A minibinder for a bacterial putative pre-16S rRNA nuclease

We begin with a helical minibinder of 65 residues that lays its first two helices against a putative pre-16S rRNA nuclease from bacteria.

Here is the target: MGRVLGIDYGDSRIGLAMSDPIKIIASPFKTIRNEGNEKCLQVFQSLIKEKDVEAIVVGLPIGLKGQETAQTKKVREFVNLLYALKLPIHLEDERLSSVSAEKSMIQQNIKTGHNKGLIDQRAAAIILQQFLDKQNR

And here is the starting binder: SRIERIIFERYKKIVKLEAENGADEEFILFMVELMLRRRGYPKKTIKKVLKMIEKYVKEVFEENQ

On the binder's first helix, Ile14, Leu17, Glu18 and Asn21 gather around target Ile25. On its second, Phe27, Phe30, Met31, Leu34 and Met35 cover a mostly helical surface around target Ile126. Salt bridges flank that patch, from binder Asp24 and Glu26 to target Arg122, and from binder Arg38 to target Glu102 and Asp133.

All structures and binding effects here are computed, and none has been tested experimentally. Each design makes one or more swaps in the best binder so far, which I call the parent.

First comes phenylalanine 30 to leucine. Against the target, this form is predicted to perform better than the parent. Leucine keeps the second helix in touch with target Met105 and Ile106 while letting go of Ile126, so perhaps a smaller hydrophobic side chain fits more comfortably here. We carry Leu30 forward.

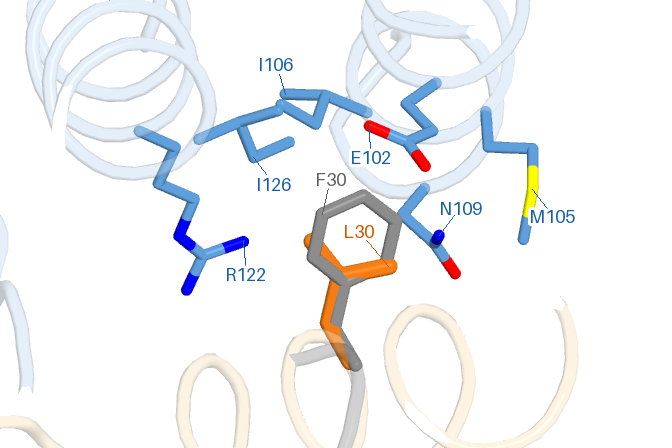
Phenylalanine 30 to leucine, with the old side chain gray, the new one orange, and target residues including Met105, Ile106 and Ile126 blue. Each close-up shows one of several predicted models, with close polar atoms joined by dashes; only those that persist from model to model count as bonds in the text.

Next we pair glutamate 18 to asparagine with leucine 34 to phenylalanine. The computed effect on binding, judged against the parent, is a reduction. Asn18 still touches target Ile25 and hydrogen-bonds to Ser27. Phe34 adds target Ile106, while binder Leu30 trades that contact for target Asn109. These contacts don't explain the loss.

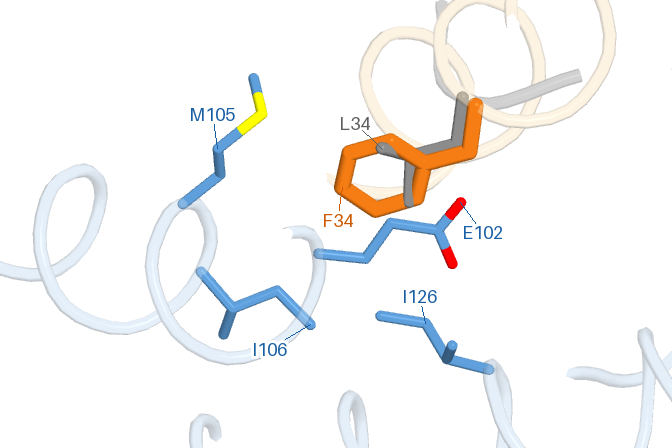
Leucine 34 to phenylalanine, beside target Glu102, Met105, Ile106 and Ile126.

It seems from the model that arginine 38 to asparagine, placed in the parent, is unfavorable to binding. The short, neutral amide hydrogen-bonds to target Gln130 and Asp133 but cannot keep the salt bridges to Glu102 and Asp133. The binder also shifts, and its Asn21 loses hydrogen bonds to target Arg3 and the Met18 backbone. Either loss could matter.

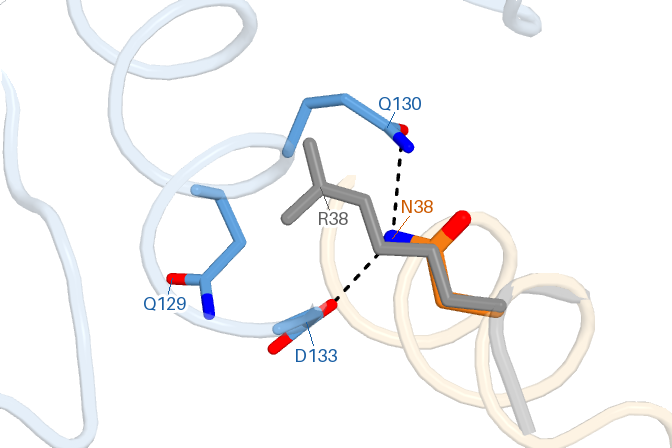
Arginine 38 to asparagine near target Gln130 and Asp133, with the old binder laid onto the new pose.

Take leucine 17 to tyrosine with leucine 34 to phenylalanine. My guess, from the prediction, is that they greatly weaken binding. In the parent, Leu17 rests on target Ile24 and Ile25, and Leu34 on target Glu102, Met105 and Ile126. With both enlarged, the binder cannot be reliably placed, so I cannot say which ring is responsible.

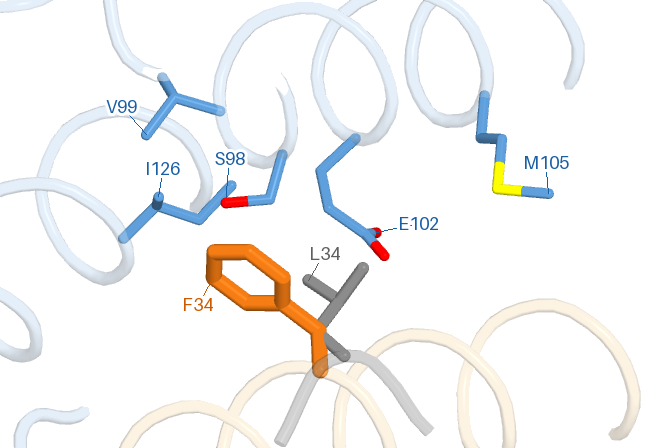
Leucine 34 to phenylalanine, with target Glu102, Met105 and Ile126.

Now it is glutamate 18 to leucine and alanine 23 to glutamine that we evaluate, and the result is a far looser predicted binder than the parent. Leucine's side chain cannot make glutamate's hydrogen bond to target Ser27, which Ala23, in the binder's loop, only grazes. Losing that bond may contribute, but there is no trustworthy placement to inspect.

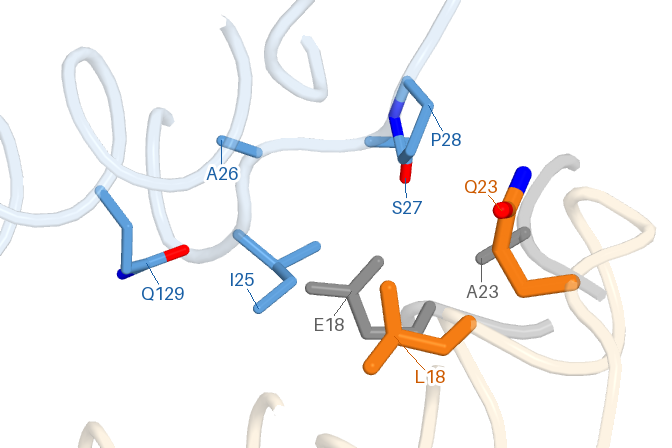
Glutamate 18 to leucine and alanine 23 to glutamine, near target Ile25 and Ser27.

Adding glutamate 18 to tyrosine, phenylalanine 27 to methionine and methionine 35 to tyrosine is expected to make binding much weaker. The original residues meet the target at Ile25 and Ser27, at Pro28, Arg122 and Ala125, and at Gln129, respectively. With all three changed and the new arrangement uncertain, no single swap takes the blame.

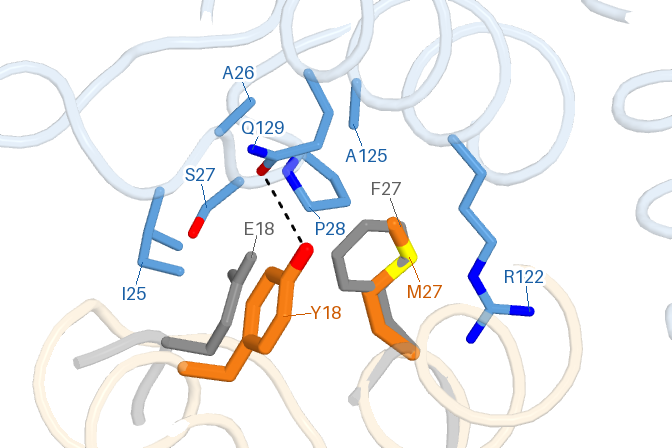
Phenylalanine 27 to methionine and glutamate 18 to tyrosine, with target Ile25, Ser27, Pro28 and Arg122.

The form with arginine 38 to asparagine and asparagine 64 to leucine performs worse than the parent in the model. Position 64, on the third helix, makes no lasting target contact either way. Asn38 gains a backbone hydrogen bond to target Arg137, but arginine's salt bridges go, and binder Glu33 comes near target Glu102, where like charges may repel.

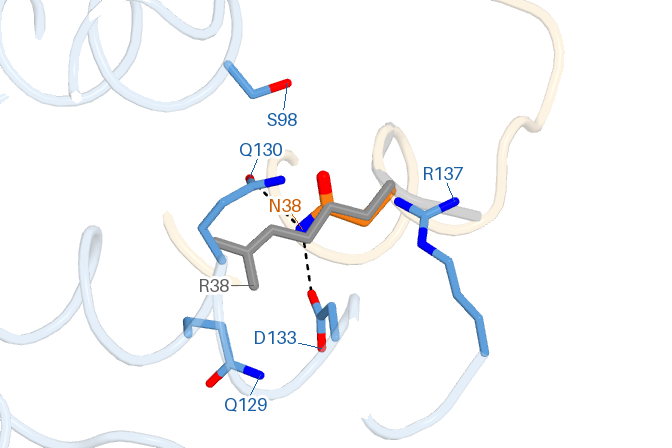
Arginine 38 to asparagine near target Gln130, Asp133 and Arg137, with the old binder laid onto the new pose.

For leucine 34 to phenylalanine with arginine 39 to lysine, the predicted effect on binding is an improvement. The ring keeps target Glu102, Met105 and Ile126 and takes over Ile106 from binder Leu30. Position 39, also on the second helix, has no stable target partner before or after. Fuller hydrophobic packing is a plausible reason, though neither swap is tested alone. Both join the parent.

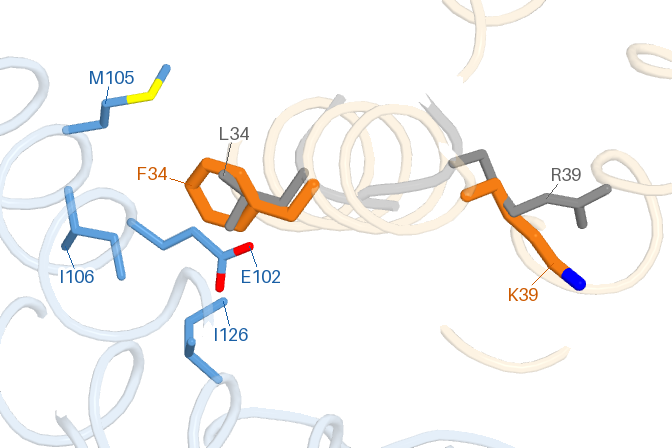
Leucine 34 to phenylalanine and arginine 39 to lysine, with target Met105, Ile106 and Ile126.

It seems that isoleucine 14 to valine, lysine 16 to glutamate and leucine 17 to tyrosine are together very unfavorable to modeled binding. Val14 keeps target Ile25, and position 16 stays out of the interface. Tyr17 leaves target Ile24 for Asp20, hydrogen-bonding to its backbone. The binder shifts, and its Asn21 loses target Arg3, Met18 and Asp20, though that alone may not explain the drop.

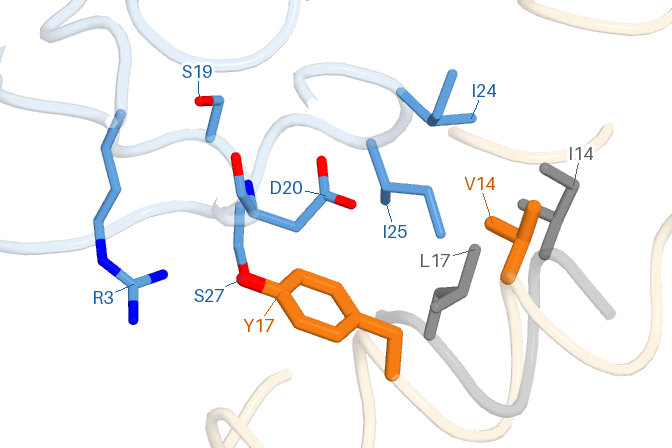
Leucine 17 to tyrosine and isoleucine 14 to valine, near target Asp20, Ile24 and Ile25.

Consider isoleucine 14 to valine, leucine 30 to isoleucine and phenylalanine 34 back to leucine. I expect from the model that these weaken binding greatly. Val14 falls away from target Ile25, Ile30 settles against target Asn109, and Leu34 gives up target Ile106. Thinner packing on both helices may be the cost.

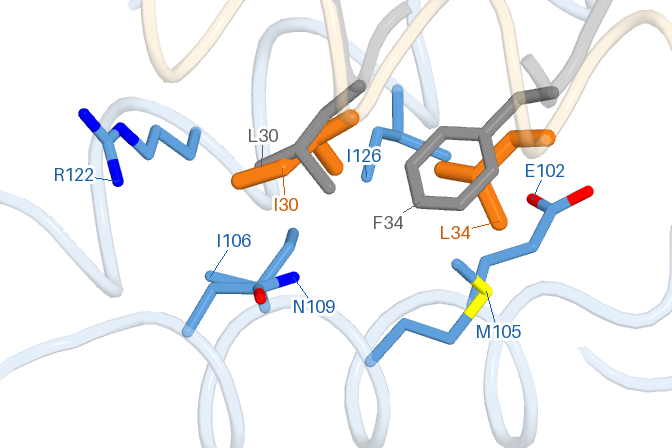
Phenylalanine 34 to leucine and leucine 30 to isoleucine, with target Met105, Ile106 and Asn109.

Here it is arginine 38 to asparagine alone, now in the parent carrying Phe34 and Lys39, and the predicted binder is far looser. Arginine reaches target Ser98, Gln130 and the Ile126 backbone, besides making its salt bridges. Asparagine holds none of these steadily, and as the binder moves, its Phe34 loses target Met105 and Ile106. In this parent, arginine appears to anchor the helix.

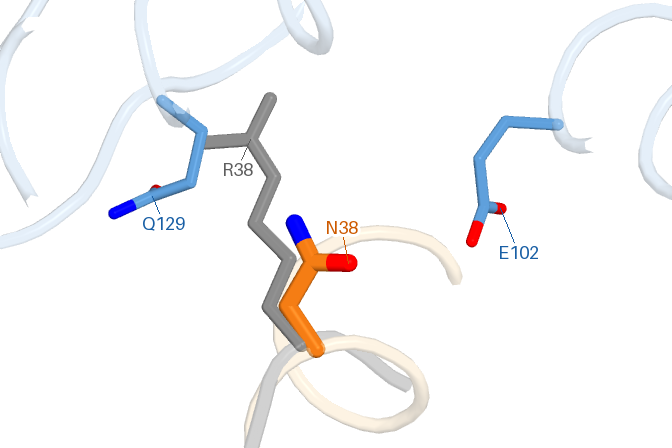
Arginine 38 to asparagine with target Glu102 and Gln129, the old binder laid onto the new pose.

Swapping asparagine 21 to tyrosine should, by prediction, make binding weaker. The ring lies against target Asp20, Pro21 and Ile25, but the hydrogen bonds to Arg3, Ser27 and the Met18 backbone disappear. A compact amide probably suits this polar spot better.

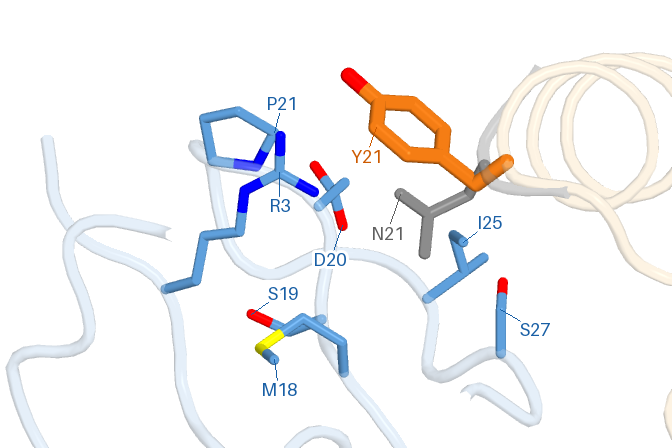
Asparagine 21 to tyrosine, among target Arg3, Met18, Asp20, Pro21 and Ser27.

With lysine 16 to glutamate, leucine 17 to tyrosine and arginine 38 to asparagine, the design is computed to perform far worse than the parent. It sits differently on the target. Tyr17 has no lasting contact to replace leucine's, and Asn38 only brushes target Asp133, so both helices seem to lose a foothold.

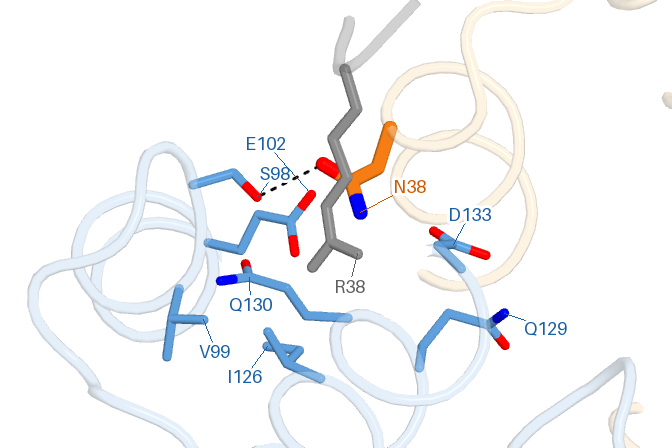
Arginine 38 to asparagine, with target Glu102, Gln130 and Asp133.

The modeled effect of phenylalanine 27 to alanine with arginine 38 to lysine is a large reduction in binding. Alanine removes the ring lying on target Pro28, Arg122 and Ala125. Lysine keeps arginine's charge but has less capacity for hydrogen bonding. Either could matter, and no dependable complex emerges to show what happens.

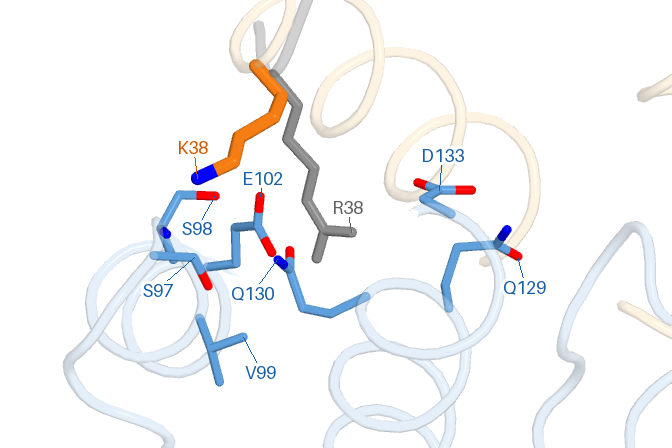
Arginine 38 to lysine near target Ser98, Glu102 and Asp133, with the variant laid onto the parent's pose.

Placed in the parent, leucine 17 to phenylalanine, phenylalanine 27 to arginine and arginine 37 to serine seem strongly unfavorable to predicted binding. Position 17 gains bulk by target Ile24 and Ile25, position 27 brings positive charge toward target Arg122, and position 37 loses the long chain touching target Met105. Repulsion is possible, but the binder's position is too uncertain to tell.

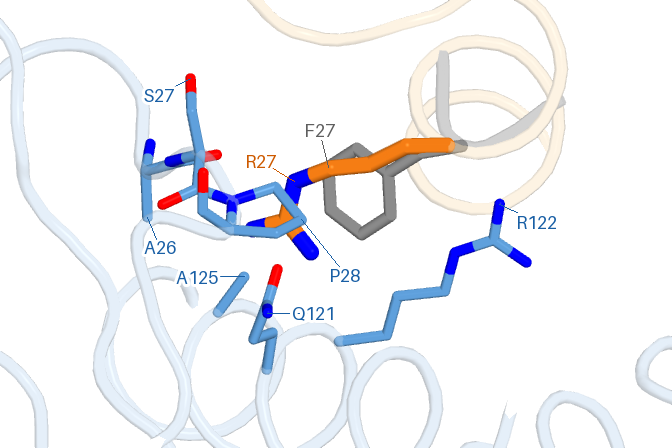
Phenylalanine 27 to arginine near target Pro28, Arg122 and Ala125, with the variant laid onto the parent's pose.

My guess for glutamate 18 to asparagine alone, going by the computation, is that it weakens binding. Both residues touch target Ile25 and hydrogen-bond to Ser27, so the contacts offer no explanation. Glutamate's reach or charge may count.

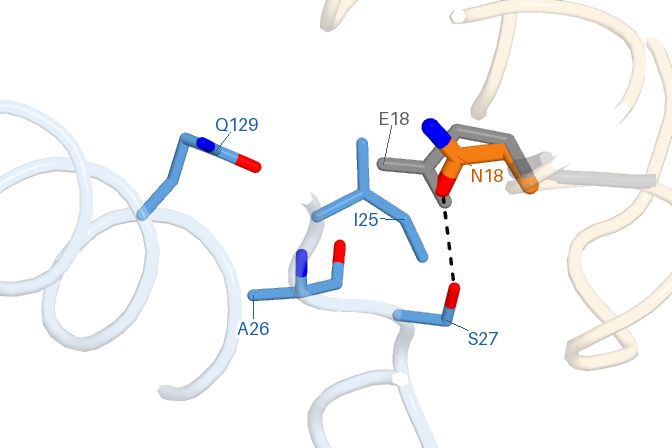
Glutamate 18 to asparagine, beside target Ile25 and Ser27.

Now we evaluate isoleucine 14 to valine, leucine 17 to tyrosine and arginine 38 to asparagine, and the result is a tighter predicted binder than the parent. Val14 keeps target Ile25, Tyr17 lies on target Asp20 and Ile25, and Asn38 hydrogen-bonds to target Gln130 and Asp133 without the old salt bridges. The binder shifts, bringing its Glu18, Leu30 and Phe34 against target Ser27, Ile126 and Gln129, respectively, while its Asn21 loses target Arg3, Met18 and Asp20.

Each swap has appeared in losing designs, and a similar shift accompanied Val14 and Tyr17 with Glu16 and Arg38. Perhaps asparagine suits the position these first-helix swaps encourage, but the credit belongs to the combination. We carry all three forward.

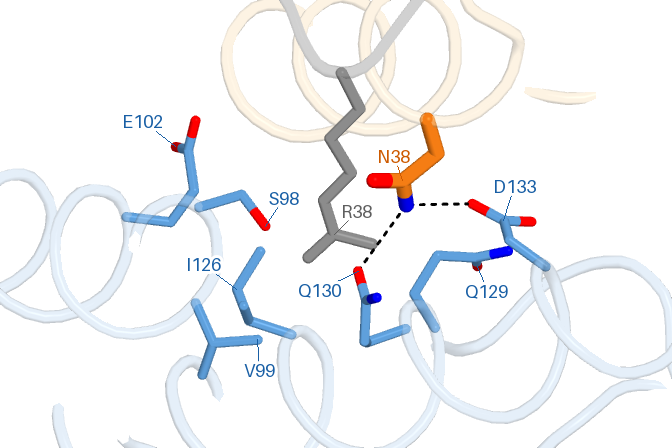
Arginine 38 to asparagine, with target Glu102, Gln129, Gln130 and Asp133.

Adding phenylalanine 27 to threonine is expected to make binding much weaker. Small, polar threonine probably cannot replace the ring's broad contact with target Pro28 and Arg122, and the binder finds no convincing placement. This time a single swap accounts for the loss.

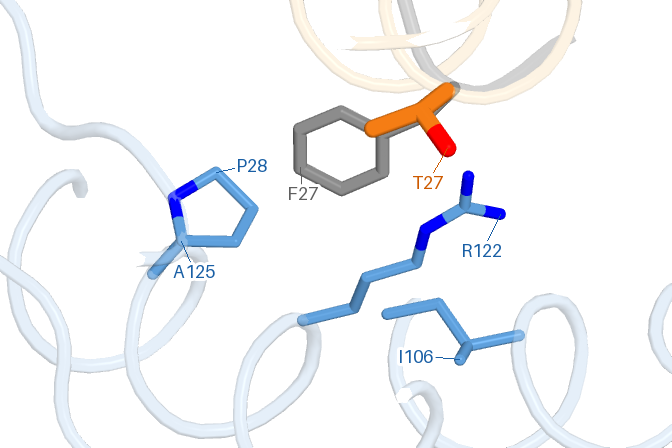
Phenylalanine 27 to threonine near target Pro28 and Arg122, with the variant laid onto the parent's pose.

The best design overall therefore carries Val14, Tyr17, Leu30, Phe34, Asn38 and Lys39. Its interface is modeled with confidence, and it is predicted to bind far better than the starting design.

Here is its sequence: SRIERIIFERYKKVVKYEAENGADEEFILLMVEFMLRNKGYPKKTIKKVLKMIEKYVKEVFEENQ

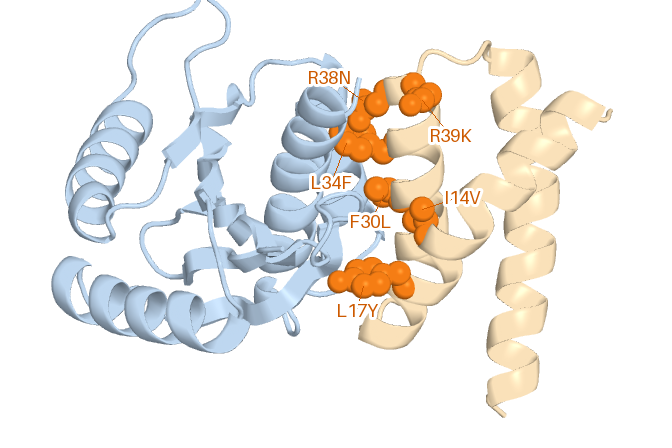
The whole final complex, with the target pale blue, the binder pale orange, and side chains that differ from the start as orange spheres.

So what does this target want? On the binder's first helix, the predictions favor packing around target Ile25, with Glu18 and Asn21 beside target Ser27. In the loop, Asp24 pairs with target Arg122. On the second helix, they favor a hydrophobic face: Phe27 against target Pro28 and Arg122, then Leu30, Met31 and Phe34 around target Ile126. Position 38 favors a polar partner for target Gln130 and Asp133, with asparagine beating arginine only alongside both Val14 and Tyr17.

The predictions discourage giving up the ring at 27, replacing glutamate at 18, putting a bulky ring at 21, or removing Arg38 on its own. Above all, they favor judging the two helices together, because what suits one appears to depend on how the other sits.